# A helical minibinder against a PBECR2 nuclease fold protein

The site on this target, a PBECR2 nuclease fold domain-containing protein from Lachnospiraceae, posed a mixed chemical problem. Greasy side chains lay among carboxylates and hydroxyls, so a binder had to cover nonpolar surface without stranding polar groups away from water.

Target sequence: MNILDLIKSNTKCLSLGTLPDDLIAFVTDKDPQIGSLLAKKKDILFWKDRLQHIELHKDDFFSDALYLTCLEDIPDIICQPDYVSIHPKRNSISFIKTYTQNISVAVRITTDGRLAVRTMYPITDAQLSDYLIKKRAWEYPKEI

Starting binder, a helical chain of 69 residues: GDEEEERERRRILRRILRPKRRRMKRLYIAAKNKYERAKRRGGKPSPKIRREFEEFKAAYGLVLRQMAQ

Co-folded model of the target and the binder:
């Protein structure tokens, strides 16, 4: 079952799996407190009610086709990002992947280490550049 | 000062844009080749092929304009 199948399903929540270990290690290096919550390796949850919140950003996408592609790709954006942004005051991580736009998926972490997708929206190259300058985001290294 | 900050902003922005330019160029060329091949066969490119070509052409053009600033 993919995220779009939730619309027609009686299911209220979908598990997107867990974060890869090397991504957890990367985040832990930047923020050990958030890293300790990620070390619990709990599932990343996508609640059906998030579809309404994400749809509020639909018009910011260059096309409906890009919006739907990125919505389906949320698990890949989270697990194979191009950039990672950490918001420690909100216990939140944003996973950013470059399509024709830079697409940010925000994930909240509870105090007991549960992960939930909060929203998805595009950010500009200027916004991403600002995050990097201010050390609120980092390039995520790619393996061979 | 202010000039050093502007140079740093431009440096970081170009660091984002260079790999994006390479990726968009690759995607544009591949989509263009697929589009042109479908036309040469005497058929009409599918809506998906036409959409991908136009989107990557626009995305590549946008990156080139951003880097020219």
């Amino acid at each position: 079952m993919n995220i779009l199948d939730l619309i027609k399903s009686n299911t209220k929540c979908l598990s997107l799996g867990t974060l890869p270990d090397d991504l957890i290690a990367f985040v832990t290096d930047k923020d050990p407190q958030i890293g300790s919550l990620l070390a619990k390796k709990k599932d990343i949850l996508f609640w059906k009610d998030r579809l309404q919140h994400i749809e509020l950003h639909k018009d910011d996408f260059f096309s409906d086709a890009l919006y739907l592609t990125c919505l389906e790709d949320i698990p890949d954006i989270i697990c194979q990002p191009d950039y990672v942004s950490i918001h420690p005051k909100r216990n939140s991580i944003s996973f950013i992947k470059t399509y024709t736009q830079n697409i940010s998926v925000a994930v909240r972490i509870t105090t007991d280490g549960r992960l939930a997708v909060r929203t998805m929206y595009p950010i500009t190259d200027a916004q991403l550049s600002d995050y990097l300058i201010k050390k609120r985001a980092w390039e995520y290294p790619k393996e061979i | 000062g202010d000039e050093e900050e502007e140079r740093e902003r431009r440096r970081i922005l170009r660091r984002i844009l260079r790999p994006k330019r390479r990726r968009m160029k690759r995607l544009y060329i591949a989509a263009k080749n697929k589009y042109e091949r479908a036309k040469r066969r005497g058929g009409k490119p599918s809506p998906k092929i036409r959409r991908e070509f136009e989107e990557f052409k626009a995305a590549y053009g946008l990156v080139l304009r951003q880097m020219a600033q």

All structures and effects on binding here were computed, so they are plausible estimates and not measurements. Each mutant was made from the template, the best binder up to that point, and compared with it.

## The interface faces of helices 1 and 2

R15→V/E55→F was predicted to weaken binding greatly. In the template, R15 on helix 1 formed a salt bridge with the target's E139, while E55 on helix 2 only grazed the target's S63 and T100. Both charges gave way to hydrophobic groups, and the mutant could not be placed reliably on the target.

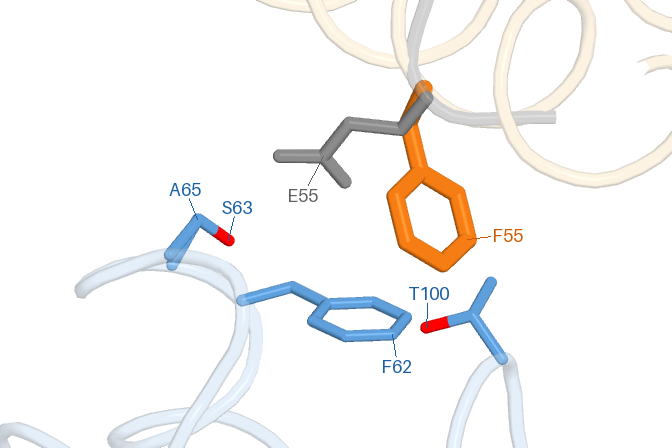
E55→F overlaid on the template's pose, with the old side chain gray, the new one orange and target residues F62, S63, A65 and T100 blue. The close-ups each come from a single predicted structure, whose polar contacts are dashed; the description keeps to bonds found in a majority of the models.

I12→E/K20→Q weakened predicted binding sharply. The binder's I12 had rested against the target's S129, L132 and I133, and its K20 had lain along target T98 and paired with target D125. No trustworthy arrangement remained. Either a carboxylate on a greasy patch or the missing positive charge could have been responsible.

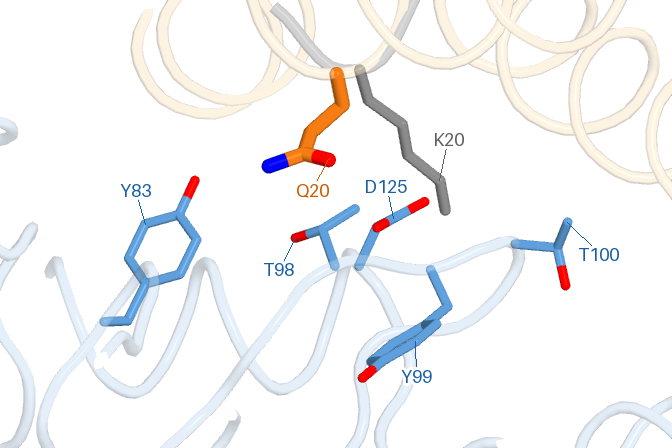
K20→Q overlaid on the template's pose, near target Y83, T98, T100 and D125.

For R15→S/E55→H, the prediction was much weaker binding, with no dependable placement. Polar replacements thus failed where hydrophobic ones had, and both pairs removed the arginine that reached the target's E139.

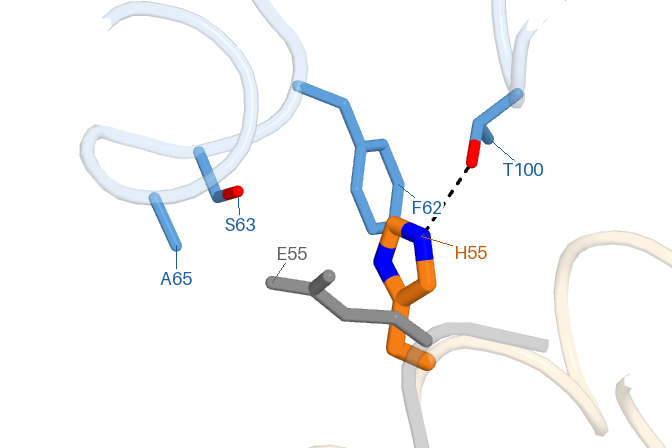
E55→H beside target F62, S63, A65 and T100.

## Around the target's D125

Q66→R was predicted to weaken binding severely. The binder's glutamine had hydrogen-bonded to the target's D125. Arginine might seem a natural partner for an aspartate, but the complex became uncertain, perhaps because the longer side chain did not fit.

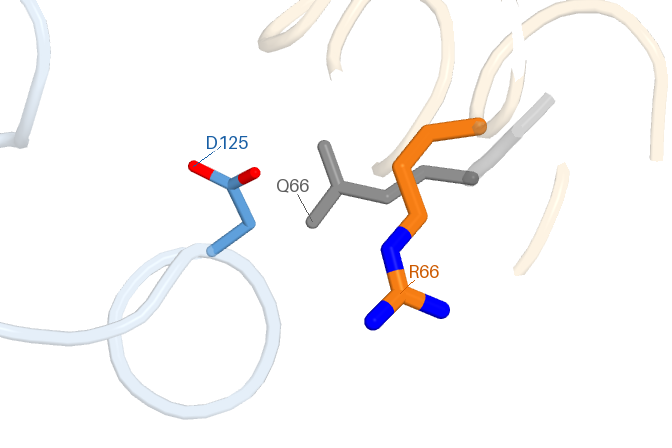
Q66→R beside target D125.

K20→Q alone caused a large drop in predicted binding and left the binder's position unresolved. Glutamine can donate hydrogen bonds but has no charge, which suggests that the salt bridge to the target's D125 mattered.

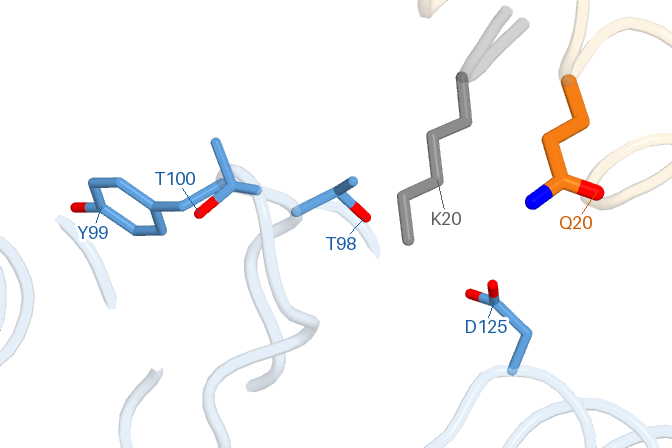
K20→Q overlaid on the template's pose, near target T98, Y99, T100 and D125.

## The target's L132 patch and E139

With I12→Y, binding was expected to be far weaker. Isoleucine had fitted against the target's S129, L132 and I133, whereas the tyrosine mutant found no convincing placement. A large ring with a polar tip may have been more than this patch could accommodate.

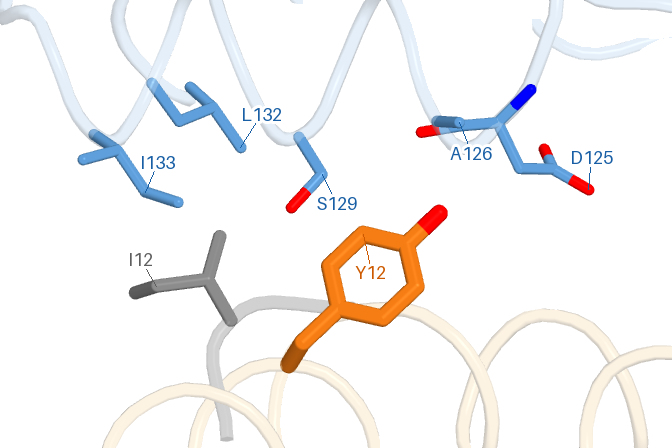
I12→Y overlaid on the template's pose, near target S129, L132 and I133.

R15→M was predicted to weaken binding heavily, and its complex was unreliable. Methionine keeps a long, flexible chain but cannot pair with the target's E139, so the charged tip of arginine was probably what counted.

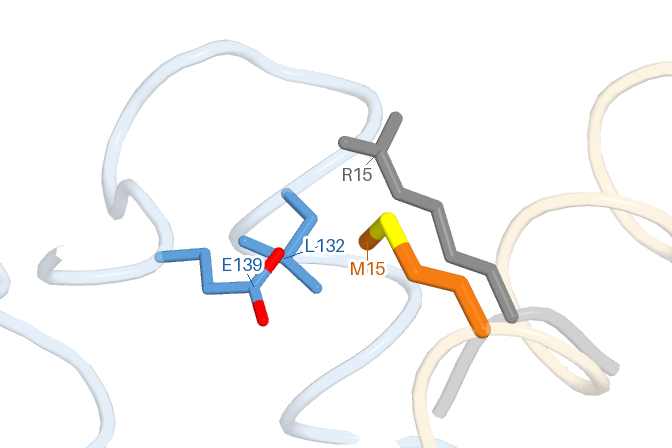
R15→M beside target L132 and E139.

## The target's loops at S63 and T100

E55→R greatly weakened modelled binding. The glutamate had only brushed the target's S63 and T100, too little contact to explain why the mutant lost any clear placement. Adding a positive charge to an already arginine-rich binder may have contributed.

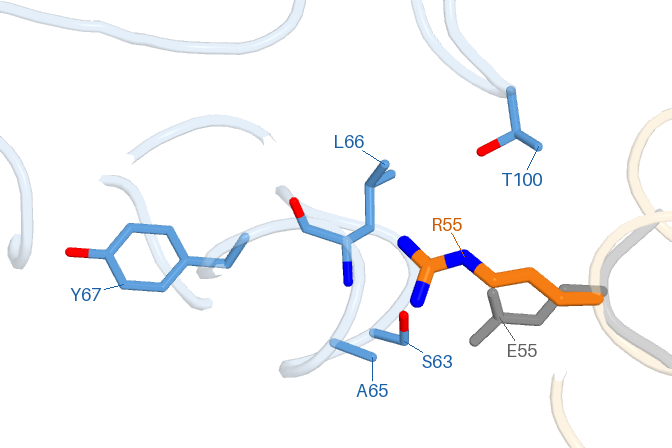
E55→R overlaid on the template's pose, near target S63, L66, Y67 and T100.

E55→Q was predicted to weaken binding, though less drastically, and the placement was again uncertain. Glutamine preserves the shape of glutamate, so the negative charge itself seemed useful.

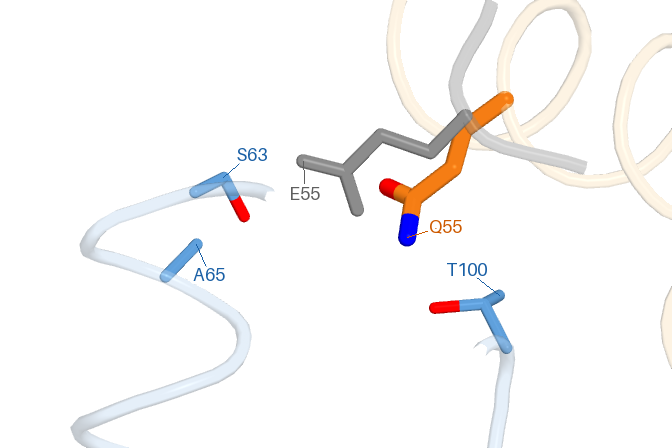
E55→Q beside target S63, A65 and T100.

K20→R/E55→Q gave weaker predicted binding than the template. The binder sat differently, and neither new side chain kept a consistent contact with the target. In this pair, retaining a positive charge at position 20 did not preserve the bridge to target D125.

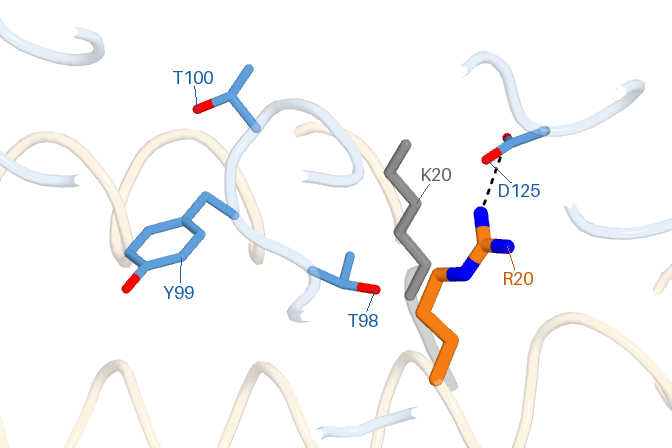
K20→R beside target T98, Y99, T100 and D125.

## Binder positions 12 and 55

I12→V was predicted to strengthen binding. Valine, one carbon smaller but still branched and nonpolar, met the same target residues: S129, L132 and I133. Elsewhere, the binder's R23 came near the target's like-charged K142, hardly an advantage. The contacts did not explain the gain, although a smaller side chain may have seated more easily. This mutant became the template.

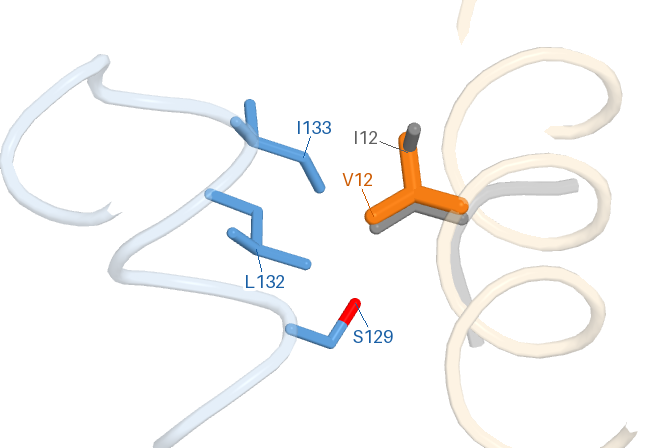
I12→V beside target S129, L132 and I133.

E55→Q, now made alongside V12, weakened predicted binding. Glutamate had skimmed the target's S63, and glutamine skimmed both S63 and T100. These faint contacts offered no explanation, but the result agreed with the earlier hint that the charge was useful.

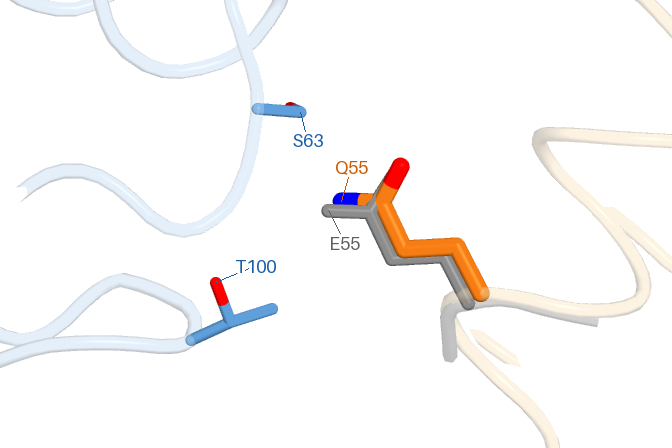
E55→Q beside target S63 and T100.

## The target's strands around D82 and T98

I16→F/R23→Y was predicted to weaken binding drastically. The binder's I16 had nestled against target L128, S129 and L132, while its R23 had formed a salt bridge with target D82 and a hydrogen bond to the backbone of target T98. The mutant had no credible placement. Crowding at position 16 and lost polar bonds at 23 were both possible causes.

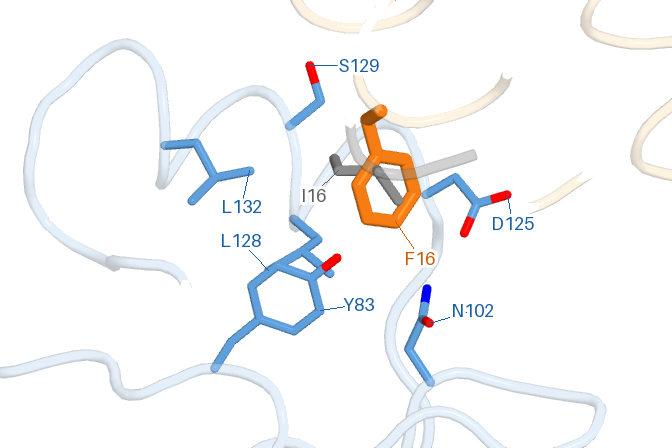
I16→F among target Y83, D125, L128, S129 and L132.

Much weaker binding was predicted for L13→N/R23→E, which could not be positioned with confidence. Asparagine replaced a leucine that had leaned on the target's D125, and glutamate put a negative charge where arginine had paired with target D82. Repulsion was plausible, but neither mutation was tested alone.

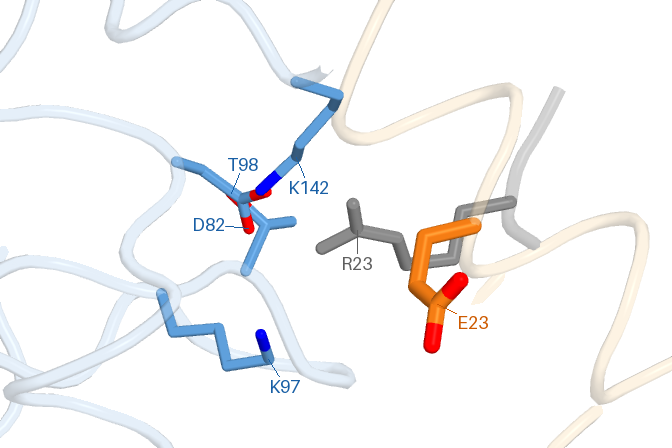
R23→E overlaid on the template's pose, near target D82, K97, T98 and K142.

P19→R/A59→G was predicted to strengthen binding greatly. Proline had scarcely reached the target's Y83. Arginine lay against target Y83 and E139, hydrogen-bonded to Y83 and the backbone of D82, and formed a salt bridge with E139. Removing a proline may also have steadied helix 1. Glycine, meanwhile, kept only a trace of alanine's contact with target T100.

Elsewhere, the binder's R15 gained packing against target E139, and its I16 against target D125. Binder F56 left target T100, and binder R23 now lay near target K97 instead of K142. The new arginine network was an appealing explanation, but the two mutations were never separated. Both joined V12 in the template.

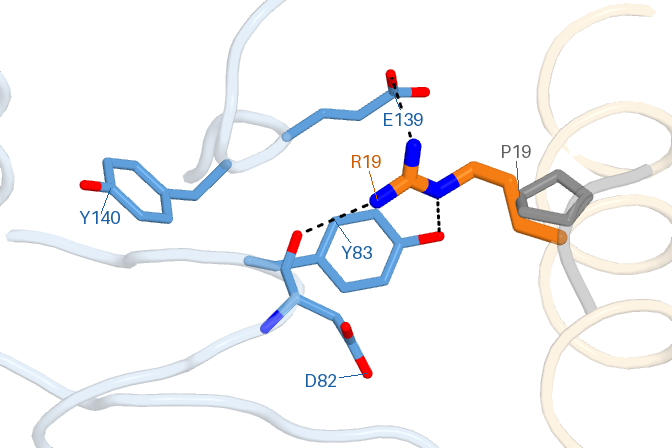
P19→R beside target D82, Y83, E139 and Y140.

R9→W/R23→Q weakened binding in the prediction. Tryptophan kept the contact with the target's I133 and added A126 and S129. Glutamine still touched target T98 but lost the bond to its backbone and the bridge to D82. The binder's R19 also lost its hydrogen bond to target Y83, and its E55 and A58 came away from target F62. The added packing apparently could not offset these losses, though each mutation's share was unknown.

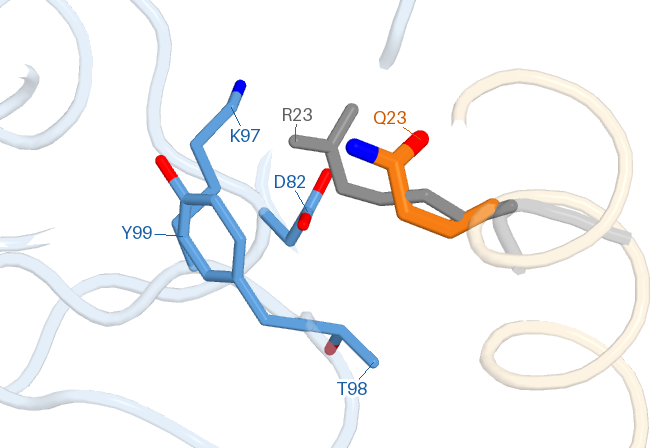
R23→Q beside target D82, K97, T98 and Y99.

## Around the target's Y99

On this template, K20→Q was predicted to weaken binding steeply. Glutamine stayed against the target's T98 and found a hydrogen bond to the backbone of T100, but the salt bridge with D125 disappeared, as did the packing of binder A58 against target F62. A neutral hydrogen bond seemed a poor substitute for the charge pair.

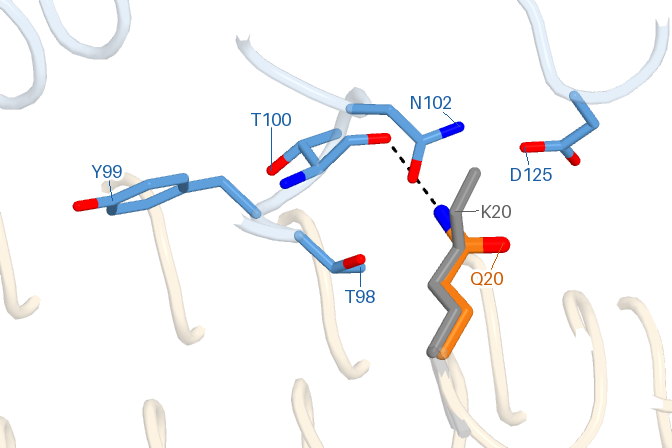
K20→Q beside target T98, Y99, T100, N102 and D125.

F56→H led to far weaker computed binding. Phenylalanine had rested against the target's Y99, whereas the smaller, more polar histidine held no lasting target contact. Binder L27 also lost target Y99, and binder E55 and A58 lost target F62. The phenyl ring probably helped to seat this whole side of the interface.

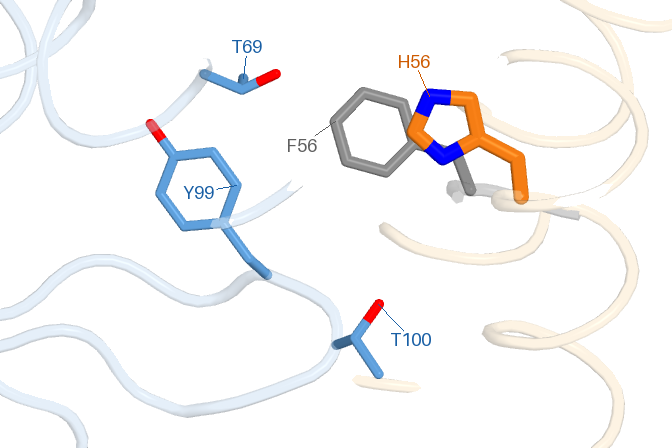
F56→H beside target T69, Y99 and T100.

## The whole interface

The best design carried I12→V/P19→R/A59→G. Its interface was modelled with confidence, and it was predicted to bind far more strongly than the starting binder.

Final sequence: GDEEEERERRRVLRRILRRKRRRMKRLYIAAKNKYERAKRRGGKPSPKIRREFEEFKAGYGLVLRQMAQ

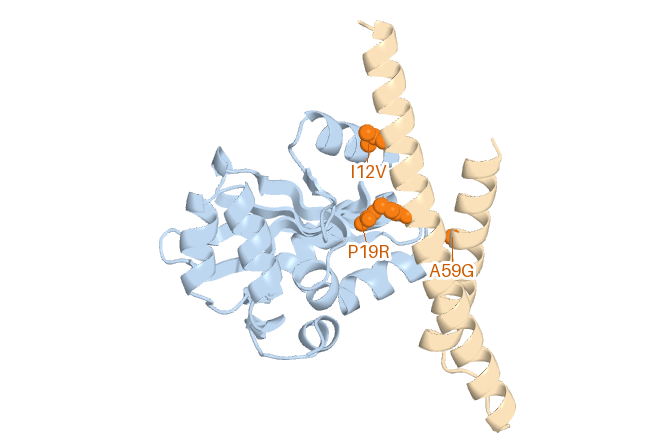
The final complex, with the target pale blue, the binder pale orange and the side chains that differ from the start as orange spheres.

On helix 1, the predictions favored compact nonpolar side chains against the target's L128, L132 and I133 patch, with valine preferred at binder position 12 and isoleucine retained at 16. Beside these, they favored basic side chains matched to the target's carboxylates: binder R15 and R19 for E139, K20 for D125 and R23 for D82. Single mutations supported positions 12, 15 and 20, whereas the evidence for 16, 19 and 23 came only from pairs.

On helix 2, they favored phenylalanine at 56 against the target's Y99, and glutamate at 55, which in the final design lay against target F62 and L66 and hydrogen-bonded to S63 and T100. The changes to avoid were tyrosine at 12, histidine at 56 and loss of the existing charge at 15, 20 or 55. Arginine at 66 was also disfavored, so positive charge appeared to help only where its position and reach suited an acidic partner.